Sequence changes in a minibinder against an Escherichia DUF3969 family protein

The binder covered a mostly helical surface of a DUF3969 family protein from Escherichia, where nonpolar side chains and a tyrosine lay among acidic residues, asparagines and a lysine.

Target sequence: MENIMQLVCTIDNKYMDKFMAILLSGVLHSLKEGTITIDESELLVFRPFISRLLHKNDCDKELIEIIDLGCDLENIESLVPEYLDDAIKNLIIKTSDFTYAIKDSYPLSNKMEHAVSFMFRD

Starting sequence of the 76-residue minibinder: MTEKEEVRKELYEFVKEELGKLKLESAIFIIEAQVKGEVKRRGEKLSEEELKELIDIYKEAVKEIYEELEKEEEKS

Here is the predicted structure of the unmutated complex.
Amino acid sequence: MENIMQLVCTIDNKYMDKFMAILLSGVLHSLKEGTITIDESELLVFRPFISRLLHKNDCDKELIEIIDLGCDLENIESLVPEYLDDAIKNLIIKTSDFTYAIKDSYPLSNKMEHAVSFMFRD
Amino acid sequence: MTEKEEVRKELYEFVKEELGKLKLESAIFIIEAQVKGEVKRRGEKLSEEELKELIDIYKEAVKEIYEELEKEEEKS
């Protein structure tokens, strides 16, 4: 019998900006190293649907802009590939600057339970 | 010729020939990256305010060129 384990992230809205910034940093560094493709990054985070949801819920404009630019990496690769490496490098910088700017936004007294959990199903 | 006019003239062919098929926001992002890289490559010491002002000049030039190219397409 196979058990299907699923990773589930439950993030309070007030932690959303920080969690997404960390996720974006990991994805962008992986793109820079060539360990994932642009297609894989789109499966993870660079989807216009995610940008629209964050907009609807009044998340930080800088975060949303980073995601929107990431969604356009496919077009940069297709149309102007010579600028792709610079675009990824500068998205990393932009994400790092954003992450640093919000580093103290979530005081320890606002801890959530384990944000990452696993769900098992058949 | 003003600094803005020199920037616009410099960028027109670059935008038209290379960047103009991208969304405006992506083209602006690329231009910002190129300006920052060029300043660093030349070893220019600009304050944060001076660099922001320079980048803003380039961003506005790109926006104006995109508007001009859209008008040219409407006439065709």
């Amino acid at each position: 019998m196979e058990n299907i384990m699923q990773l589930v992230c439950t993030i309070d809205n007030k932690y959303m900006d920080k969690f997404m910034a960390i996720l974006l940093s990991g994805v962008l560094h992986s793109l820079k190293e060539g360990t994932i493709t642009i297609d894989e990054s789109e499966l993870l985070v660079f989807r216009p649907f995610i940008s629209r949801l964050l907009h609807k819920n009044d998340c930080d404009k800088e975060l949303i802009e980073i995601i929107d630019l990431g969604c356009d990496l496919e077009n940069i690769e297709s149309l102007v590939p010579e600028y792709l490496d610079d675009a990824i490098k500068n998205l990393i910088i932009k994400t790092s600057d954003f992450t640093y700017a919000i580093k103290d936004s979530y005081p320890l007294s606002n801890k959530m339970e384990h944000a990452v959990s696993f769900m098992f199903r058949d | 010729m003003t600094e803005k006019e020199e920037v616009r003239k410099e960028l027109y062919e670059f935008v038209k020939e290379e960047l103009g098929k991208l969304k405006l926001e992506s083209a602006i992002f690329i231009i910002e990256a190129q300006v920052k890289g060029e300043v660093k490559r030349r070893g220019e010491k600009l304050s944060e305010e001076e660099l922001k002002e320079l980048i803003d000049i380039y961003k506005e030039a790109v926006k104006e060129i995109y508007e001009e190219l859209e008008k040219e397409e409407e006439k065709s």

All structures were computed, and the effect of each replacement was inferred from the predicted interface, not measured. Each variant was made from, and compared with, the best design up to that point, called the parent sequence.

1. The first replacement was Ala33Ser, in the binder's second helix. The starting design could not be placed reliably on the target, so the alanine had no assignable contacts. The variant was predicted to bind better and became the parent sequence. Ser33 rested against target Asn90, and a small polar side chain probably suited that amide better than a methyl group did.

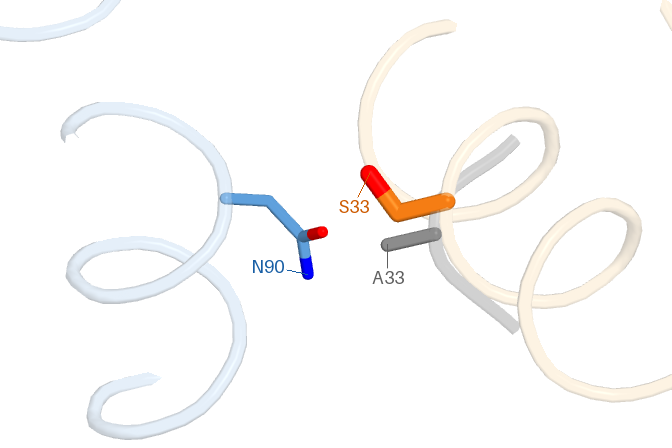
Ala33Ser beside target Asn90, with the old side chain in gray, the new one in orange and the target in blue. Only one of the repeated predictions is pictured each time, with dashes for its possible hydrogen bonds; only those that persist from model to model count as bonds in the text.

2. Lys21Ile altered a residue in the loop between the binder's first and second helices that only grazed target Leu79. Predicted binding was worse, and the binder lost its defined position. The lysine's marginal contact did not explain this.

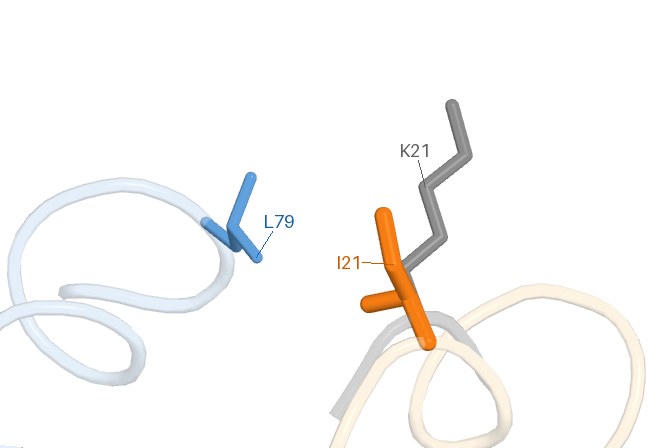
Lys21Ile near target Leu79.

3. In the same loop, Lys23Ser shortened a side chain that lay against target Asp72. This variant was predicted to bind worse. The serine hydrogen-bonded to Asp72, but binder Glu25 now touched target Leu69 and approached target Glu65 and Asp68. Repulsion between these acids may have outweighed the new bond.

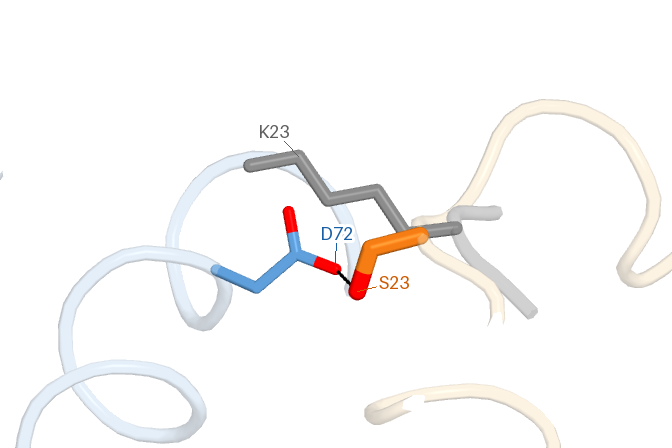
Lys23Ser beside target Asp72.

4. Phe29Val and Ile30Tyr were made together in the second helix. Phe29 had contacted target Leu69, Ala87, Asn90 and Leu91, while Ile30 had met target Ile76 and Tyr83. The pair was predicted to bind far worse, and no reliable complex emerged. Shrinking one nonpolar side chain while enlarging its neighbor probably spoiled the fit, though the effects could not be separated.

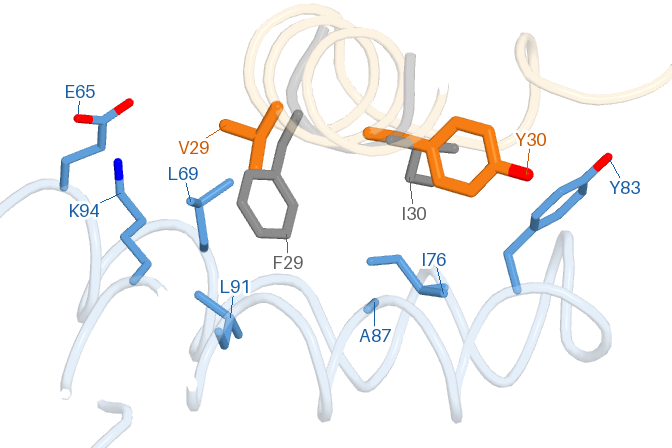
Phe29Val and Ile30Tyr, overlaid on the parent's pose, among target residues including Leu69, Ile76, Tyr83 and Leu91.

5. Lys23Arg kept the positive charge of the loop residue touching target Asp72. The prediction was for worse binding, with the binder's placement uncertain. Charge alone was apparently insufficient here.

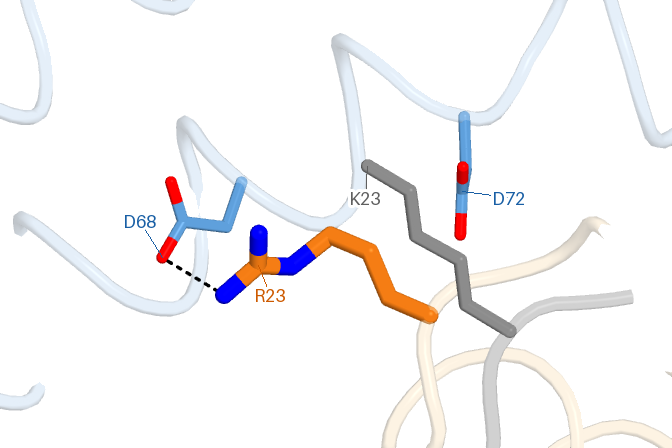
Lys23Arg with target Asp68 and Asp72.

6. Glu17Ser, in the first helix, was combined with Leu22Asn, in the loop. Glu17 had no consistent partner, whereas Leu22 sat against target Asn75, Ile76, Leu79 and Val80. The variant was predicted to bind far worse and had no dependable pose. Putting an amide on this largely nonpolar patch was the likelier cause, but neither replacement was tested alone.

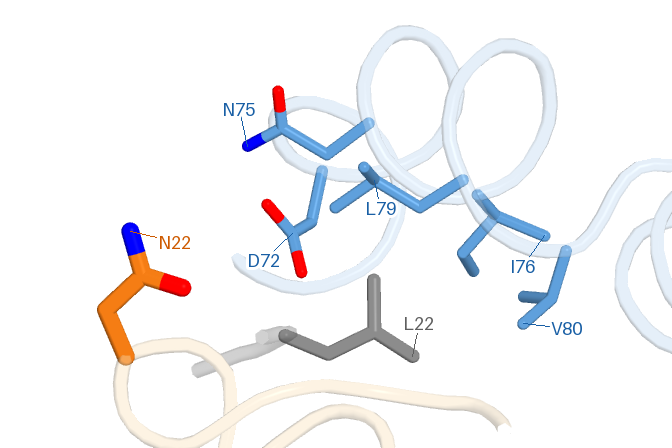
Leu22Asn, overlaid on the parent's pose, with target Asp72, Asn75, Ile76, Leu79 and Val80.

7. Phe29Ala removed the ring that contacted target Leu69, Ala87, Asn90 and Leu91. On its own, this made predicted binding far worse and left the complex unresolved. A methyl group presumably could not cover the nonpolar surface that the ring had buried.

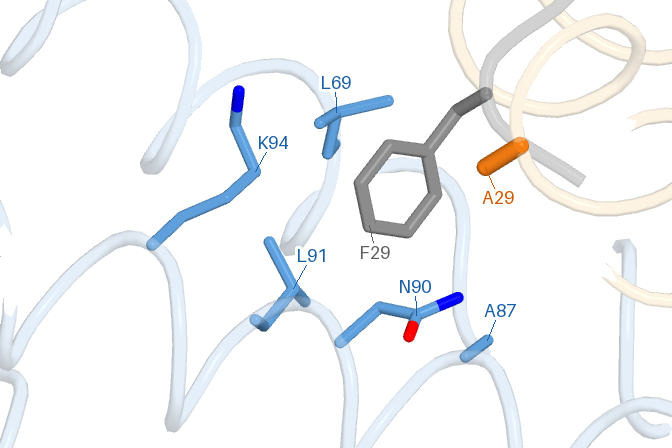
Phe29Ala with target Leu69, Ala87, Asn90, Leu91 and Lys94.

8. Glu3Ser, near the binder's N terminus, accompanied Glu18Lys in the first helix. Glu3 made no lasting contact, while Glu18 hydrogen-bonded to target Tyr83 and lay near target Glu82. Predicted to bind better, this variant became the parent sequence. Ser3 also had no regular partner, but Lys18 lay along target Val80 and formed a salt bridge with Glu82. Turning repulsion into attraction plausibly explained the gain, although a contribution from Ser3 was not excluded.

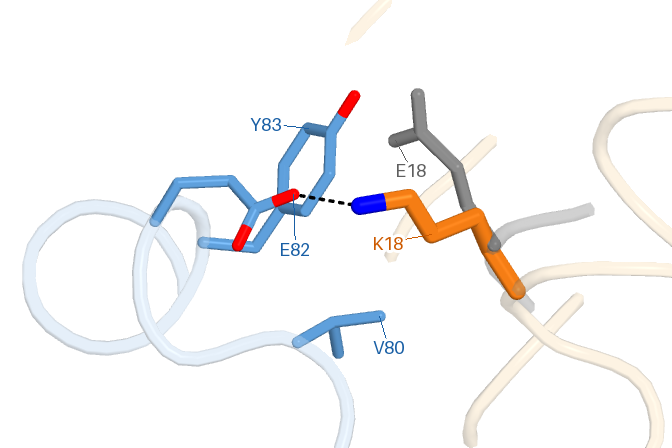
Glu18Lys with target Val80, Glu82 and Tyr83.

9. Lys18Phe put an aromatic ring in place of the lysine that met target Val80 and Glu82. Binding was predicted to be far worse. The ring only brushed Val80, so the salt bridge seemed to have been lost with little in return.

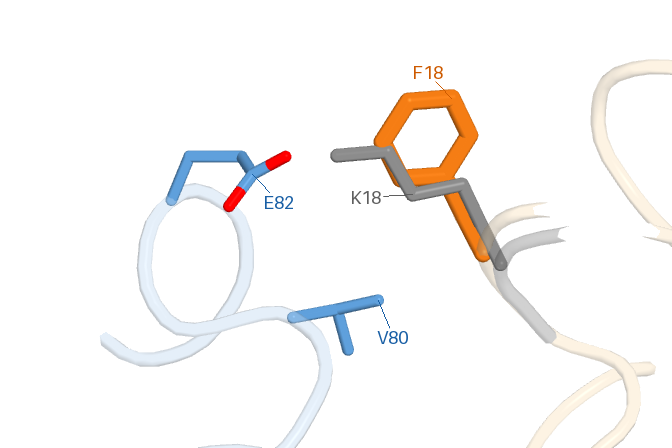
Lys18Phe near target Val80 and Glu82.

10. Phe29Leu placed a smaller nonpolar side chain where the ring touched target Leu69, Ala87, Asn90 and Leu91. The variant was predicted to bind worse. Leucine kept most of these partners and gained a backbone hydrogen bond with Asn90, but no longer reached Leu91, and binder Ser33 parted from Asn90. The milder loss than with alanine suggested that leucine partly filled the site.

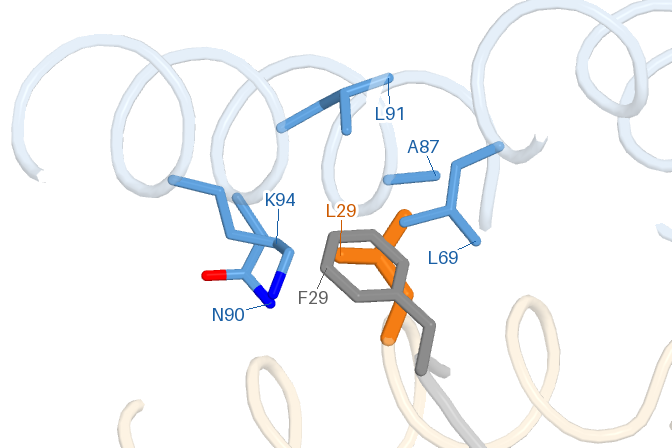
Phe29Leu with target Leu69, Ala87, Asn90, Leu91 and Lys94.

11. Lys23Asn exchanged the lysine beside target Asp72 for a neutral amide. Predicted binding was essentially unchanged, and the parent sequence was retained. Asparagine both touched Asp72 and hydrogen-bonded to it, which may have compensated for the missing charge.

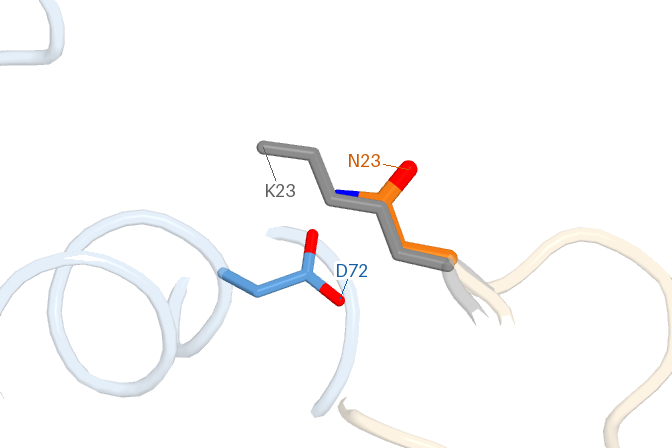
Lys23Asn beside target Asp72.

12. In the second helix, Gln34Glu introduced an acid where glutamine had leaned on target Tyr83 and hydrogen-bonded to target Asp86. This variant was predicted to bind worse. The bond disappeared and contact with Tyr83 became slight, probably because the carboxylate could not donate a hydrogen bond and was repelled by Asp86.

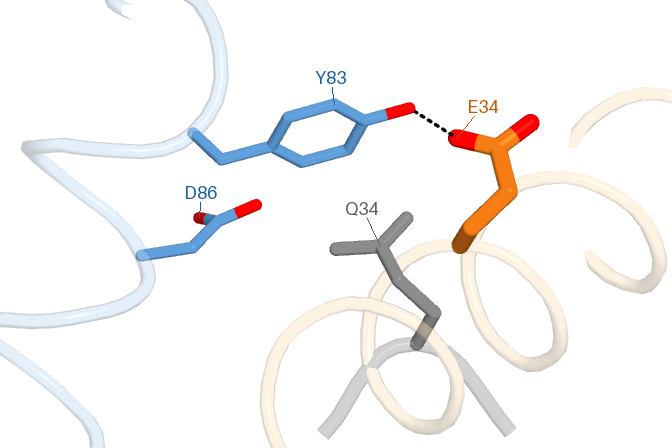
Gln34Glu with target Tyr83 and Asp86.

13. Ile30Trp and Gln34His brought rings to two second-helix positions. Both original residues had touched target Tyr83, with Ile30 also meeting target Ile76 and Gln34 bonding to target Asp86. Far worse binding was predicted, without a trustworthy arrangement of the chains. Tryptophan may have been too bulky, but its share of the loss was unknown.

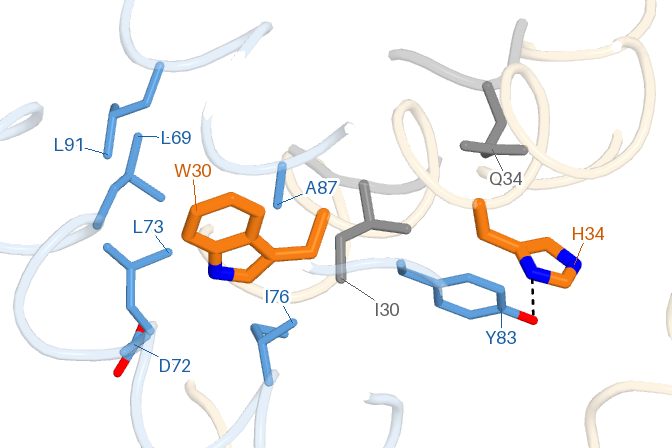
Ile30Trp and Gln34His among target residues including Leu69, Ile76, Tyr83 and Ala87.

14. Lys18Arg was paired with Phe29Trp, enlarging both the lysine at target Val80 and Glu82 and the ring at target Leu69, Ala87, Asn90 and Leu91. The combination was predicted to bind far worse. Arginine preserved the lysine's contacts and added a hydrogen bond to the backbone of target Leu79. Tryptophan, however, left Leu69 and Leu91 for target Asp86, while binder Leu22 and Ile30 lost target Leu79 and Ile76, respectively. These shifts suggested a poorly fitting indole, although neither replacement was isolated.

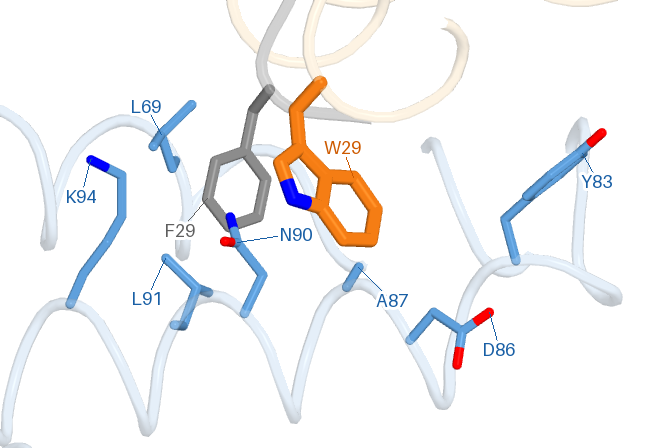
Phe29Trp among target residues including Leu69, Asp86, Ala87, Asn90 and Leu91.

15. Phe29Tyr added a hydroxyl to the ring lying against target Leu69, Ala87, Asn90 and Leu91. The variant was predicted to bind far worse. Tyrosine retained only Asn90, which binder Ser33 no longer touched, and binder Leu22 separated from target Leu79. The largely nonpolar site apparently accommodated the hydroxyl poorly.

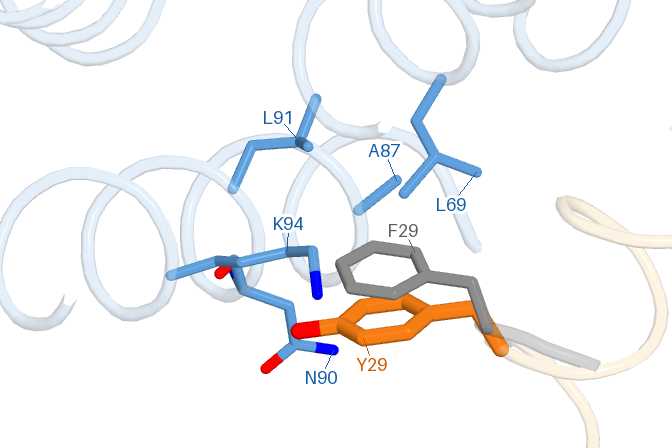
Phe29Tyr with target Leu69, Ala87, Asn90, Leu91 and Lys94.

16. Lys18Leu substituted a branched hydrocarbon for the lysine at target Val80 and Glu82. Predicted binding became far worse. Leucine contacted target Leu79 and Val80, but the salt bridge was gone, binder Leu22 lost Leu79, and binder Gln34 lost its bond to target Asp86. As with phenylalanine, nonpolar contact seemed a poor substitute for the charge pair.

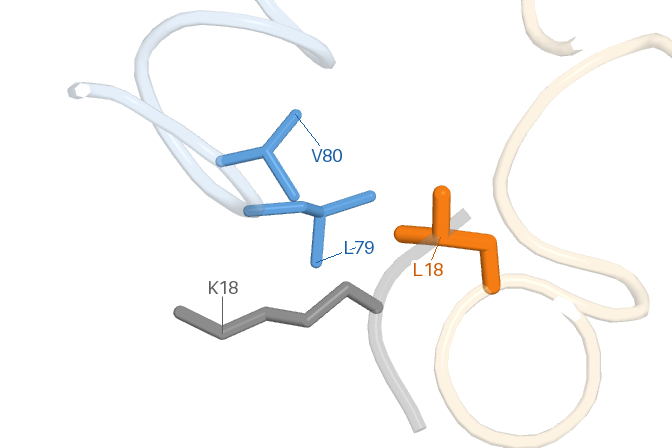
Lys18Leu near target Leu79 and Val80, with the parent binder overlaid on the variant's pose.

17. Ile30Trp was next combined with Gln34Tyr, again replacing the side chains that together met target Ile76, Tyr83 and Asp86. This pair was predicted to bind far worse and could not be positioned with confidence. Crowding was a plausible cause, though position 30 had still not been varied alone.

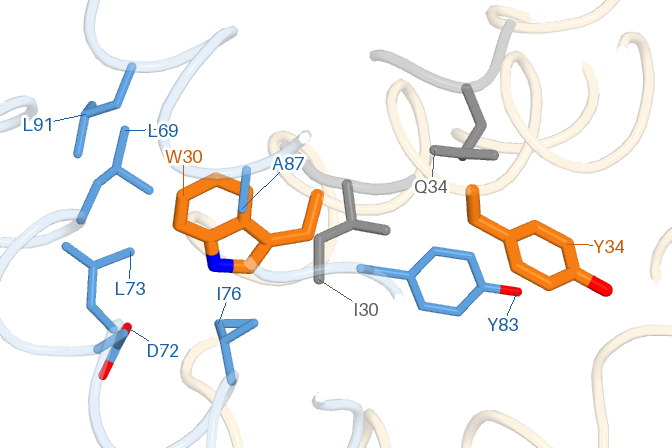
Ile30Trp and Gln34Tyr among target residues including Leu69, Ile76, Tyr83 and Ala87.

18. Ser26His enlarged a residue early in the second helix that touched and hydrogen-bonded to target Asp72. Worse binding was predicted. Histidine reached target Leu69, Asp72 and Ile76 and bonded to the Leu69 backbone. Elsewhere, binder Lys18 lost its salt bridge, binder Phe14 and Leu22 left target Tyr83 and Leu79, respectively, and binder Glu25 approached target Glu65. The larger side chain probably gained local contacts by displacing other parts of the interface.

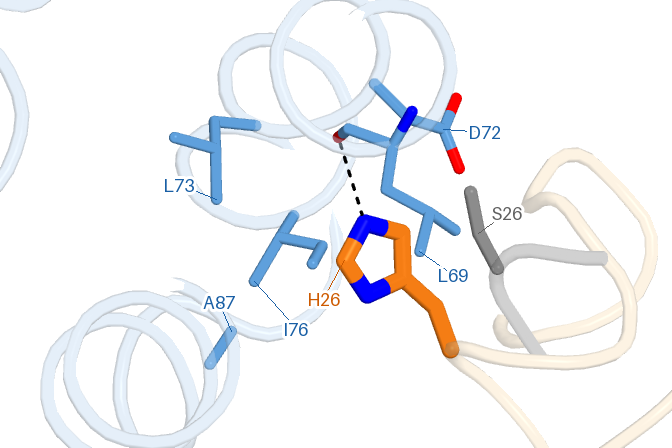
Ser26His with target Leu69, Asp72, Leu73, Ile76 and Ala87.

19. Gln34Gly removed the side chain that rested on target Tyr83 and hydrogen-bonded to target Asp86. The variant was predicted to bind far better and became the parent sequence. Glycine scarcely met either residue, but binder Phe14 gained target Val80, and binder Phe29 gained target Ile76 and Lys94. Binder Leu22 lost Ile76, and binder Lys23 and Ser26 no longer pressed against target Asp72, although the serine kept its hydrogen bond. Glycine usually destabilizes helices, but here the freed space may have let the nonpolar face settle more favorably.

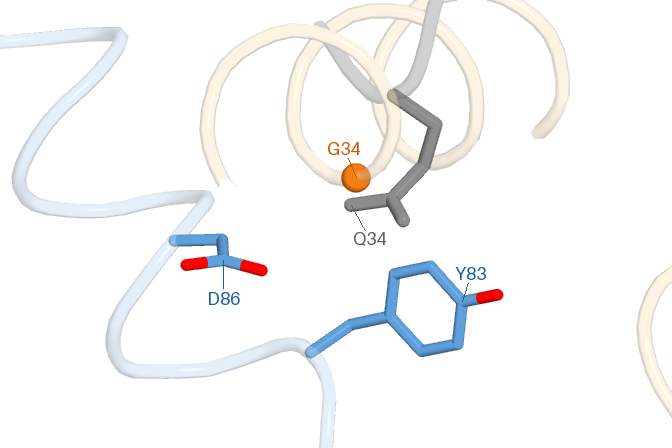
Gln34Gly with target Tyr83 and Asp86.

The best design carried Glu3Ser, Glu18Lys, Ala33Ser and Gln34Gly. It had a confidently modelled interface and was predicted to bind far better than the starting design.

Final sequence: MTSKEEVRKELYEFVKEKLGKLKLESAIFIIESGVKGEVKRRGEKLSEEELKELIDIYKEAVKEIYEELEKEEEKS

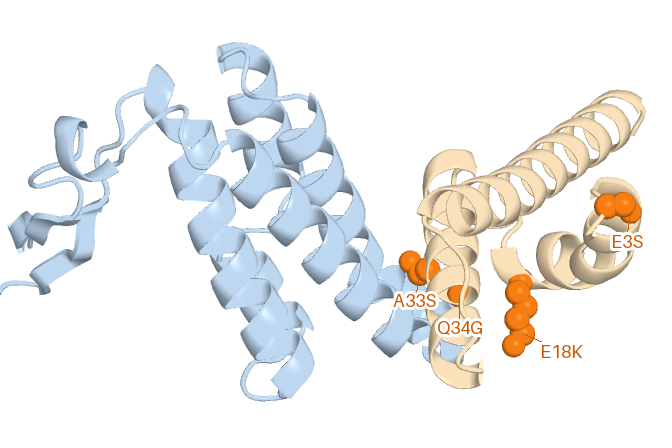
The final complex, with the target in pale blue, the binder in pale orange and the side chains that differ from the start as orange spheres.

Overall, the predictions favored a closely fitted nonpolar center. Binder Phe29 lay against target Leu69, Ile76, Ala87 and Leu91, and outperformed alanine, leucine and tyrosine. Binder Ile30 and Phe14 covered target Val80 and Tyr83, and binder Leu22 met target Asn75 and Leu79. Support for aliphatic side chains at binder positions 22 and 30 came only from paired replacements, and Phe14 was never varied.

Around this center, the predictions favored a positive side chain at binder position 18 facing target Glu82, serines at 26 and 33 hydrogen-bonding to target Asp72 and Asn90, and glycine at 34. Binder Glu32 and Arg41, both untested, formed salt bridges with target Lys94 and Asp86, respectively. The predictions argued against acids near target Glu82 or Asp86, nonpolar residues at binder position 18, and extra bulk along the contact face of the second helix.